Q: The target is lysozyme, and the binder is a minibinder of 71 residues. What chemical problem does this site pose?
Target, lysozyme: MPPGELRMGDLGLDLIRHFEGFESEAYQDSVGVWTIGYGHTSNVRSGMVVTDGEAAQLLRGDVRDSAVAVQRRVEVPMLQQEFDALVSWTFNLGQGNLKASTLLKELNAGEHGKVPNEMRRWTRAGGEILDGLVRRRNSEANLWATGELKFDA
Starting binder: DEEDPEGDPFQTMIRYAAENGDGDAVLDRMASEPSNSFARLLYRALKAAEERLSPRERRFLEALLRRLRSQ

The predicted pose of the binder on its target:
Amino acid sequence: MPPGELRMGDLGLDLIRHFEGFESEAYQDSVGVWTIGYGHTSNVRSGMVVTDGEAAQLLRGDVRDSAVAVQRRVEVPMLQQEFDALVSWTFNLGQGNLKASTLLKELNAGEHGKVPNEMRRWTRAGGEILDGLVRRRNSEANLWATGELKFDA
Amino acid sequence: DEEDPEGDPFQTMIRYAAENGDGDAVLDRMASEPSNSFARLLYRALKAAEERLSPRERRFLEALLRRLRSQ
């Protein structure tokens, strides 16, 4: 399917929710940013409360720009599961890294089979391998390859 | 801590900035998508790599974080 016709599906959103975690009450993160739900920060203030359903809707909106970035930069047909996985990857790592990645080069060359391993490369932050990133990349790579969500230890 | 230049999103961005400039145009392009997930990851990376970053690299990543937070 052409990337411009794809939209983020429930499996991709479920993957993000698993790793971002849910907070029903507004809190300030480590840099003082008011945050609620699944990492939502726009128009959040002290005392706000959301349900899981309201937080899920905020997440759908927050993911939209990452979905647009994938639609814009991928030049080859994709499966829905591949789109969902790459949008999740891009949401966590930023569209600047998508643009600069070997992953995108290989995908645009039609090498869809190389993408899972390219996703798994992205497990460091500040020079340190983070176990949470290893698990997150593995879930994204598995969604890409199989269309199934799998969450490992 | 020798690693693939890809695989650390912030080392990849530093390398991109060295090749393409670290000015406002590059920062704006990299921050053009709001993503608090990425901003939180960047903050963790800045704290983890604190002494390993040059002053120029630190300023670049801090400027990127500010732009991400302002969205």

A: The site is a patchwork. Phe91, Leu93, Trp122, Leu130 and Leu133 of the target offer greasy surface, but charges sit among them: Glu20, Asp29 and Glu128 are acidic, while Lys99, Arg121 and Arg124 are basic. Glycine-rich stretches around Gly94 to Gly96 and Gly126 to Gly127 leave backbone exposed. A binder has to cover the greasy parts without burying a charge or a polar group unpaired. Shapes and outcomes here are all computed, from predicted complexes judged at their interface; nothing is measured.

Q: Start with binder residue 29, on helix 2. In which direction does R29E push predicted binding?

A: Upward, by a large margin. Arg29 has no steady contact with the target. Glu29 forms a salt bridge with the target's Lys99, and its backbone hydrogen-bonds to Gln95. The likely reason is charge: an acid suits a neighboring lysine, and an arginine does not. Glu29 is carried forward.

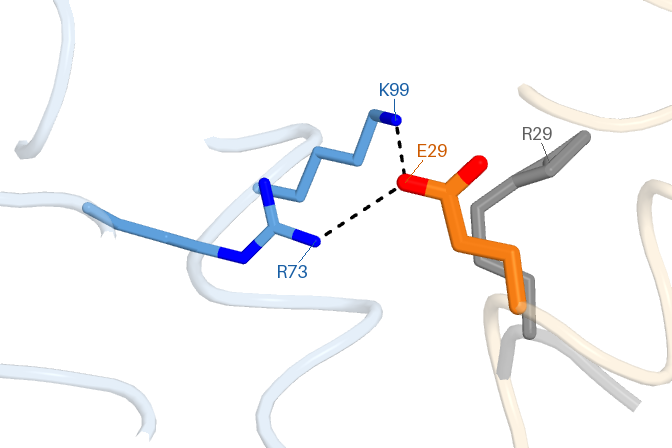
Close-up of R29E, with the old side chain gray, the new one orange, and the target's Arg73 and Lys99 blue. The close-ups each come from a single predicted structure, whose polar contacts are dashed; the text follows the consensus of the predictions, so the two can differ.

Q: Same position, now greasy. Weaker or stronger, by prediction: the binder with E29L?

A: Weaker. Leu29 still packs against Lys99 and adds Gly96, but the salt bridge and the backbone hydrogen bond to Gln95 are gone. Leucine has no charge to offer a lysine, which probably explains the loss. The running best keeps Glu29.

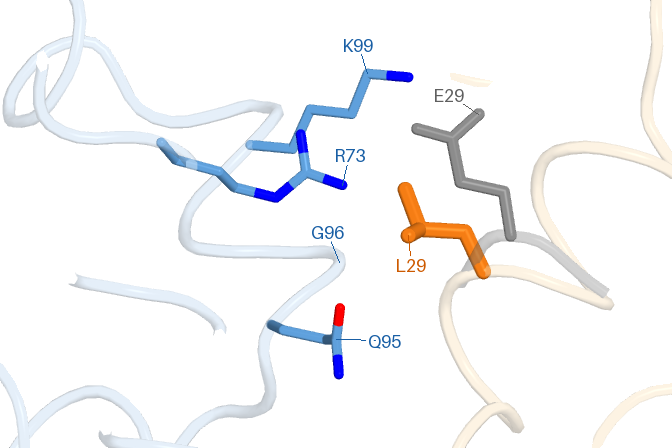
Close-up of E29L, with the target's Arg73, Gln95, Gly96 and Lys99.

Q: Residue 49 is on the long helix 3. Is predicted binding gained or reduced with A49N?

A: Reduced. Ala49 packs against the target's Gly126, while Asn49 hardly meets it. The whole pose also shifts, and Glu29 loses its contacts with Gln95 and Lys99. Asparagine may simply be too large or too polar for a spot that alanine fills, though the shift blurs the comparison. Ala49 stays.

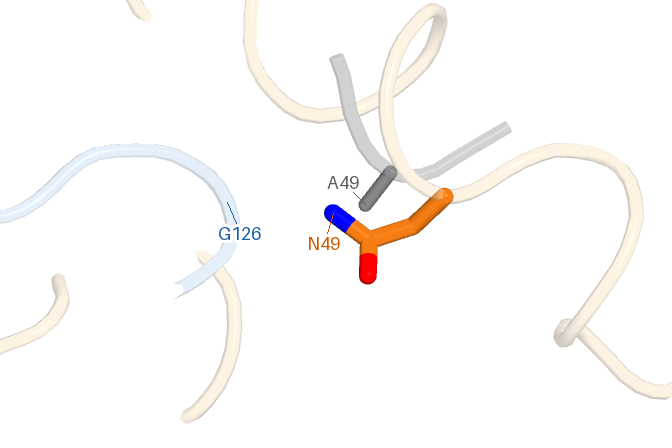
Close-up of A49N, with the target's Gly126.

Q: Residue 38 is near the start of helix 3. Is the F38M variant predicted to be a stronger or weaker binder than the running best?

A: Much weaker. Phe38 packs on the target's Asn92, Leu93 and Gly94, and its backbone pairs with that of Phe91. Met38 keeps only Leu93. A plausible reading is that the broad aromatic ring covers surface that a slim, flexible chain cannot. Phe38 stays.

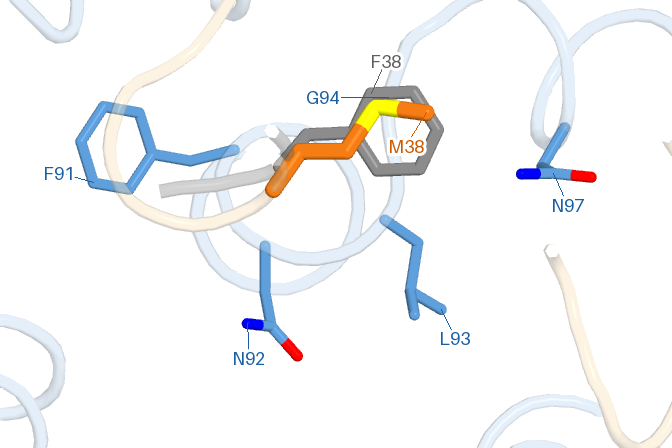
Close-up of F38M, with the target's Phe91, Asn92, Leu93, Gly94 and Asn97.

Q: Back on helix 2, in which direction does M30Y push predicted binding?

A: Downward, and far. Met30 only grazes Gln95 and Gly96, whereas Tyr30 packs on Gly96 and Asn97. That local gain comes with losses nearby: Glu29's hydrogen bond to Gln95 and Phe38's backbone pairing with Phe91. The bulky ring may be crowding its neighbors. Met30 stays.

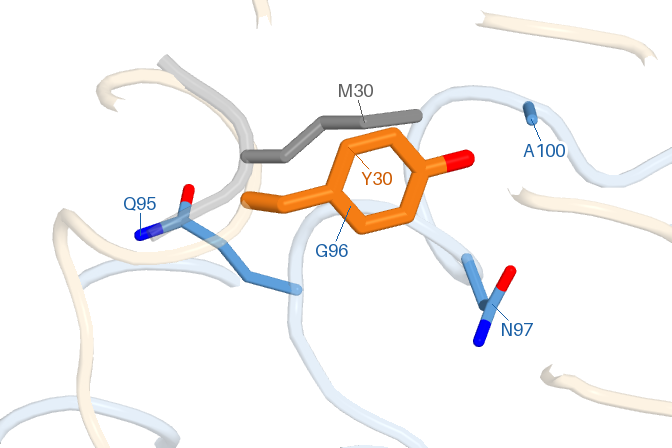
Close-up of M30Y, with the target's Gln95, Gly96, Asn97 and Ala100.

Q: Residue 6 is in the loop before helix 1. Weaker or stronger, by prediction: the binder with E6Q?

A: Stronger. The contacts don't explain it: Glu6 hydrogen-bonds to Thr102 and packs around Trp122, while Gln6 only brushes Arg121, and Asp4 loses its salt bridge with Arg121. One possible factor is charge, since Glu6 sits close to the target's acidic Glu118 in the starting design. Gln6 joins Glu29 in the running best.

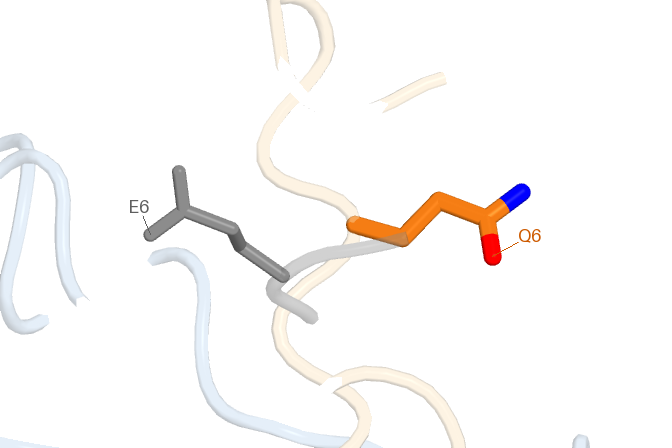
Close-up of E6Q, with the old binder laid onto the new pose; no target residue is close enough to be drawn.

Q: Is predicted binding gained or reduced with L41A, in the middle of helix 3?

A: Reduced. Leu41 packs on the target's Asn92 and Leu133. Ala41 comes only lightly near Ala125 and Leu130, and the pose shifts. Alanine is probably too short to fill this greasy spot. Leu41 stays.

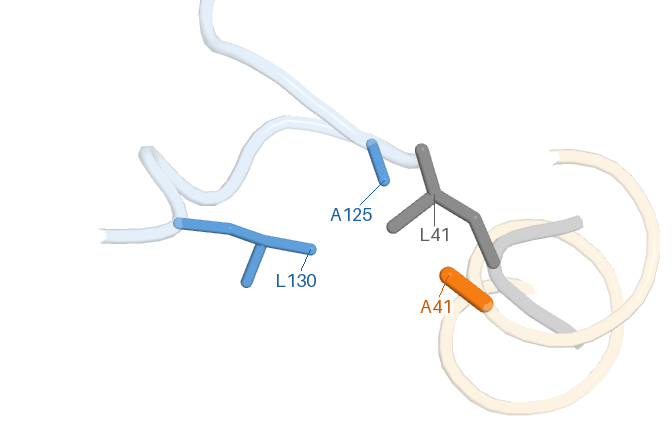
Close-up of L41A, with the old binder laid onto the new pose and the target's Ala125 and Leu130.

Q: Residue 35 is in the loop between helices 2 and 3. Is the S35I variant predicted to be a stronger or weaker binder than the running best?

A: Far weaker. Ser35's side chain hydrogen-bonds to the backbone of the target's Phe91 and packs against that residue. Ile35 packs on Thr41 instead. Isoleucine cannot make the hydrogen bond, which likely matters here. Ser35 stays.

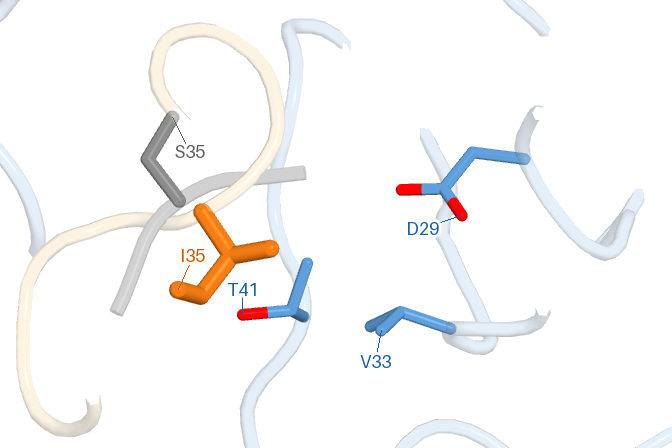
Close-up of S35I, with the old binder laid onto the new pose and the target's Asp29, Val33 and Thr41.

Q: Residue 33 is at the end of helix 2. In which direction does E33K push predicted binding?

A: Downward, by a large margin. Glu33 has a salt bridge with the target's Arg72 and packs on Asp65 and Ala69. Lys33 barely reaches Gly94 and Gln95. Reversing the charge beside an arginine is the probable fault. Glu33 stays.

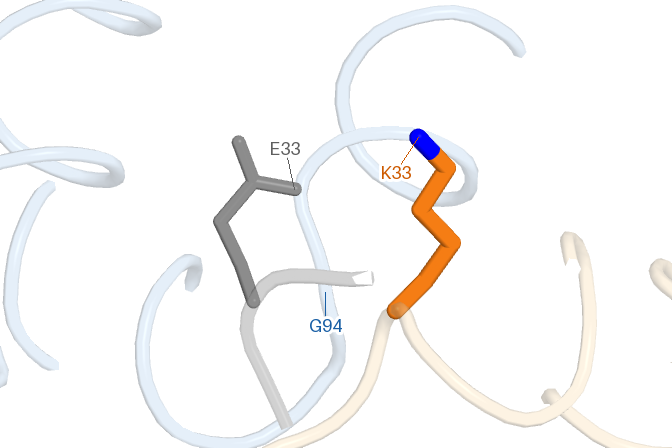
Close-up of E33K, with the old binder laid onto the new pose and the target's Gly94.

Q: Weaker or stronger, by prediction: the binder with E2R, near the start of the chain?

A: Neither; it is about level. Glu2 just grazes the target's Thr102, and Arg2 has no steady contact. A residue that touches so little probably has little say, whatever its charge. The running best keeps Glu2.

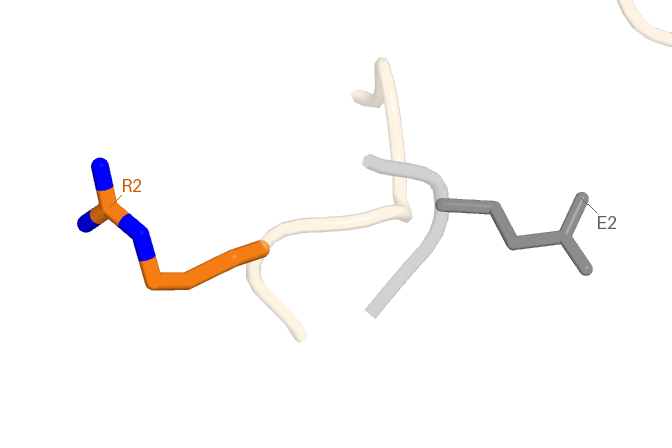
Close-up of E2R, with the old binder laid onto the new pose; no target residue is close enough to be drawn.

Q: Is predicted binding gained or reduced with M13F, on helix 1?

A: Reduced, heavily. Met13 packs on the target's Gly96 and Asn97, but Phe13 holds only Gly96. Backbone hydrogen bonds from Pro9 to Asn97 and from Glu29 to Gln95 go as well. The stiffer, bulkier ring seems to fit poorly. Met13 stays.

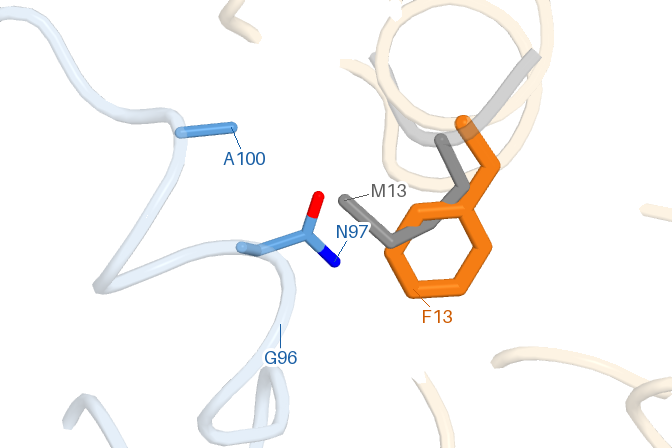
Close-up of M13F, with the target's Gly96, Asn97 and Ala100.

Q: Now four replacements together: G7A in the first loop, P9A and Y16F on helix 1, and R40Q on helix 3. Is this variant predicted to be a stronger or weaker binder than the running best?

A: Far weaker. Ala7 loses Gly7's backbone pairing with the target's Thr123 and Arg124. Ala9 gives up packing on Leu93 and Trp122 but gains backbone pairing with Arg124. Phe16, with no hydroxyl, loses Tyr16's hydrogen bond to Lys99. Gln40 trades a salt bridge with Glu20 for hydrogen bonds to Asp29 and Ser30. The blame can't be divided among the four, and none is kept.

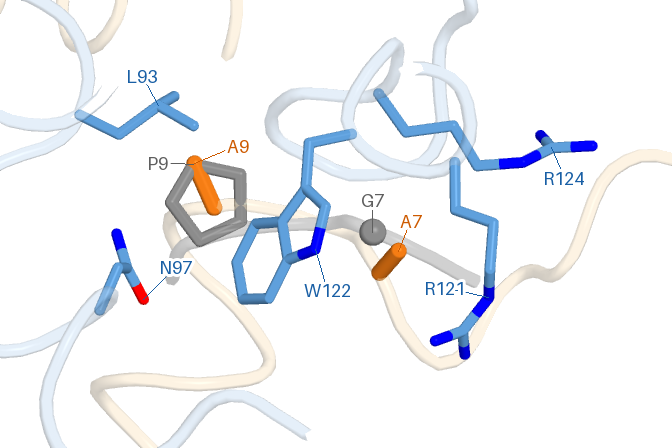
Close-up of G7A and P9A, with the target's Leu93, Asn97, Arg121, Trp122 and Arg124.

Q: Residue 37 is on the first turn of helix 3. In which direction does S37A push predicted binding?

A: Downward, and far. Ser37 hydrogen-bonds to the target's Glu20 and Asn92. Ala37 still packs on Phe91 but makes neither bond. Losing the hydroxyl is the simplest explanation. Ser37 stays.

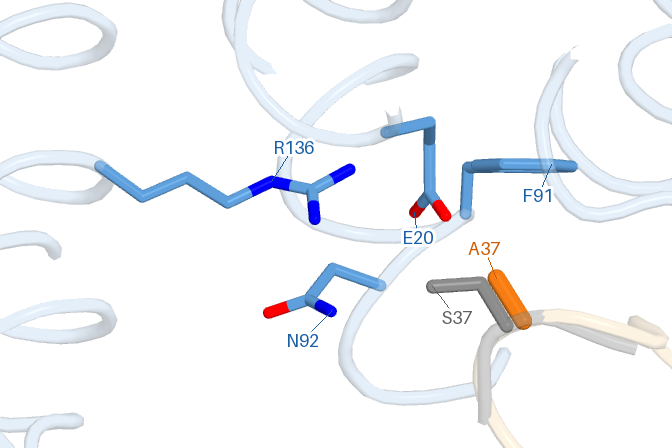
Close-up of S37A, with the target's Glu20, Phe91, Asn92 and Arg136.

Q: And a large side chain there? Weaker or stronger, by prediction: the binder with S37W?

A: Weaker, again by a large margin. Trp37 packs on Glu20 and Gly39, but the hydrogen bonds to Glu20 and Asn92 and the packing on Phe91 are lost. Added bulk apparently does not replace a small hydroxyl here. Ser37 stays.

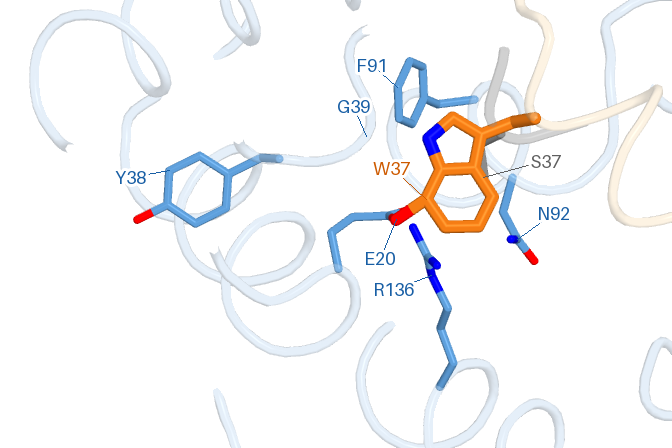
Close-up of S37W, with the target's Glu20, Tyr38, Gly39, Phe91, Asn92 and Arg136.

Q: Is predicted binding gained or reduced with T12L, on helix 1?

A: Reduced. Leu12 keeps Thr12's packing on the target's Trp122 and even adds Ala100, so its own contacts don't explain the result. Elsewhere, Asp8 loses its hydrogen bond to the backbone of Gly126, and Met13 its packing on Gly96. Perhaps the larger side chain disturbs its surroundings. Thr12 stays.

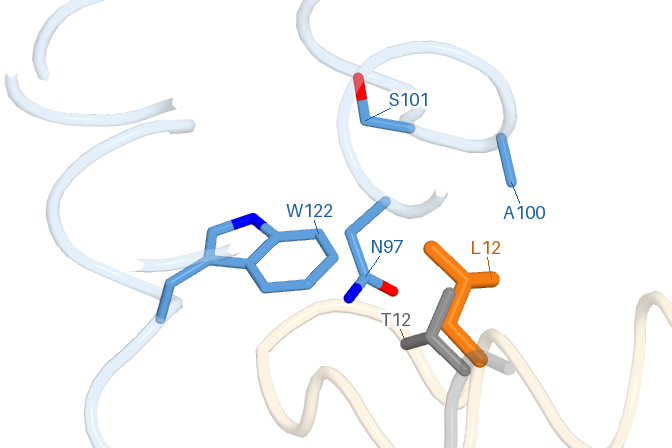
Close-up of T12L, with the target's Asn97, Ala100, Ser101 and Trp122.

Q: Residue 45 is on helix 3. Is the A45S variant predicted to be a stronger or weaker binder than the running best?

A: Far weaker. Ala45 packs on the target's Ala125. Ser45 instead hydrogen-bonds to the backbone of Gly126, while Glu29 and Ser32 lose their backbone hydrogen bonds to Gln95. One new bond seemingly doesn't repay those losses. Ala45 stays.

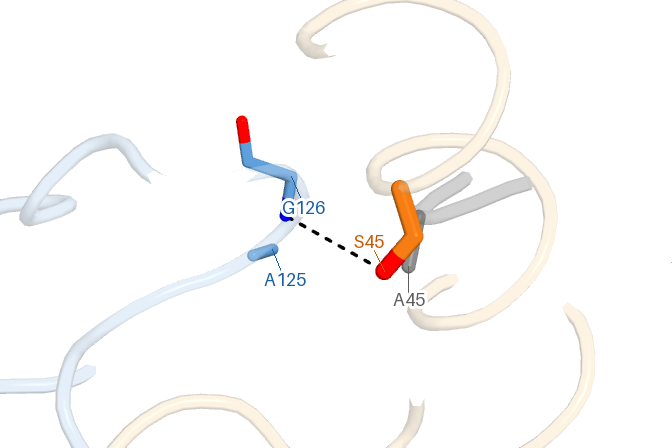
Close-up of A45S, with the target's Ala125 and Gly126.

Q: Another set of four: Y16Q on helix 1, M30L on helix 2, F38L on helix 3 and R69A on helix 4. In which direction does it push predicted binding?

A: Downward, by a large margin. The prediction doesn't settle on a reliable placement for this variant, so its new contacts can't be read. What is at stake is clearer: Tyr16's hydrogen bond to Lys99 and Phe38's packing on Asn92, Leu93 and Gly94. No single replacement can be blamed, and none is kept.

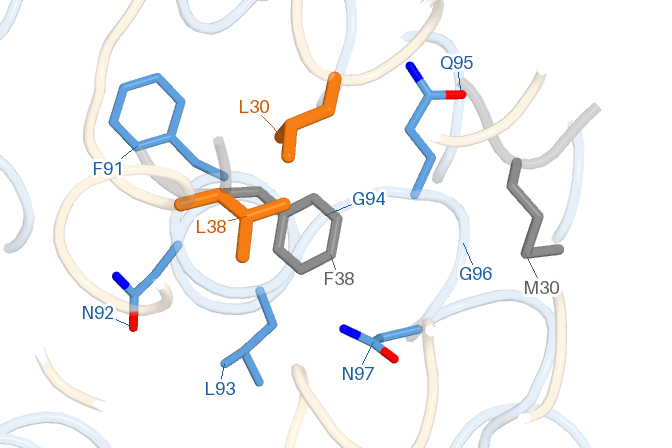
Close-up of F38L and M30L, with the target's Phe91, Asn92, Leu93, Gly94, Gln95, Gly96 and Asn97.

Q: Four more together: P9A on helix 1, R44E and A45R on helix 3, and L68A on helix 4. Weaker or stronger, by prediction: the binder with these?

A: Stronger. Arg45 forms a salt bridge with the target's Glu128, packs on Leu130 and hydrogen-bonds to the backbone of Ala125. Glu44 swaps Arg44's packing on Leu130 for a hydrogen bond to Ser30, and Ala68 packs on Val31. Ala9 loses Leu93 but pairs with the backbone of Arg124. The pose shifts, and Glu29 loses its hydrogen bond to Gln95. Arg45's opposite charge to Glu128 is a plausible help, but the credit can't be divided. All four join Glu29 and Gln6 in the running best.

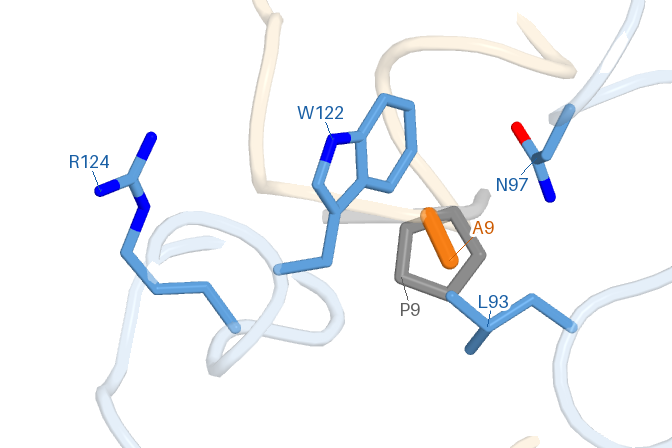
Close-up of P9A, with the target's Leu93, Asn97, Trp122 and Arg124.

Q: Residue 41 again, with a different shape. Is predicted binding gained or reduced with L41I?

A: Neither; it's about unchanged. Leu41 now packs on the target's Leu130 and Leu133, and Ile41 only touches Leu130 lightly. Isoleucine is as greasy as leucine and nearly fills the same space, which may be why little is lost. Leu41 stays.

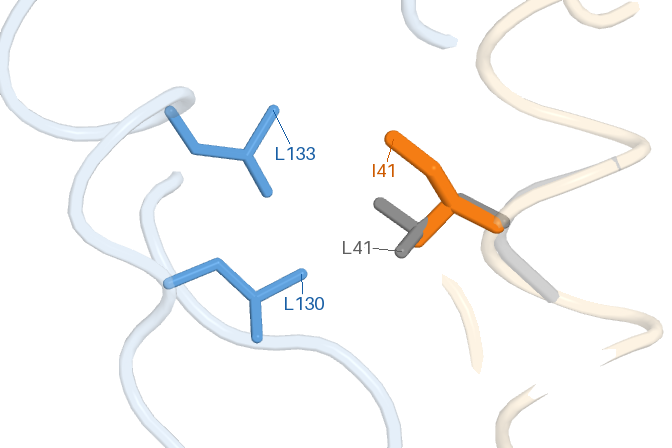
Close-up of L41I, with the target's Leu130 and Leu133.

Q: Which design is the overall best, then?

A: The one carrying E6Q, P9A, R29E, R44E, A45R and L68A, predicted to bind far better than the starting design.
Final binder: DEEDPQGDAFQTMIRYAAENGDGDAVLDEMASEPSNSFARLLYERLKAAEERLSPRERRFLEALLRRARSQ

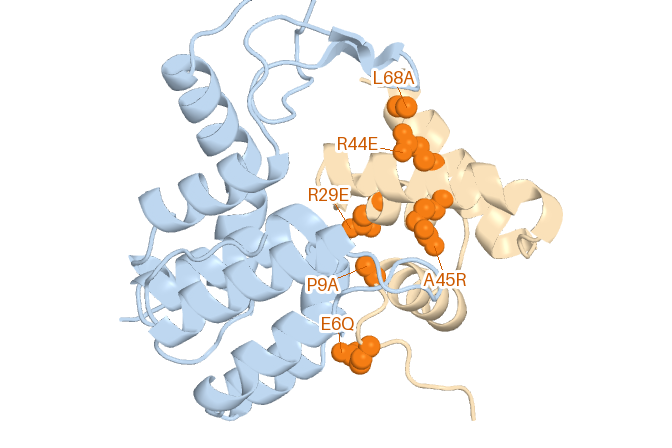
The whole final complex, target pale blue and binder pale orange, with the side chains that differ from the start as orange spheres.

Q: What does this target want from a binder?

A: The predictions favor small hydroxyl residues at 35 and 37, beside Phe91, Asn92 and Glu20; neither grease nor bulk substitutes for them. They favor an aromatic ring at 38 over Asn92 and Leu93, and a branched greasy side chain, leucine or isoleucine, at 41 near Leu130 and Leu133.

Charge should oppose the target's. An acid suits position 33, which in the final design hydrogen-bonds to the backbone of Gly96. An acid also helps at 29 near Lys99, although that contact is absent from the final interface, so its lasting role is unclear. Arginine at 45 can meet Glu128, but it was tried only alongside other changes; serine there does poorly.

In the first loop, Gln6, Gly7 and Asp8 line up with Thr102, Thr123, Arg124 and the glycines at 126 and 127. Only the change at 6 was tested alone, so the need for glycine at 7 is a guess.

Things to avoid are aromatic rings at 13 and 30, leucine at 12 and asparagine at 49. Position 2 seems free to vary. One caution applies throughout: a new contact is not a gain in itself, since several variants add some and are still predicted to bind worse.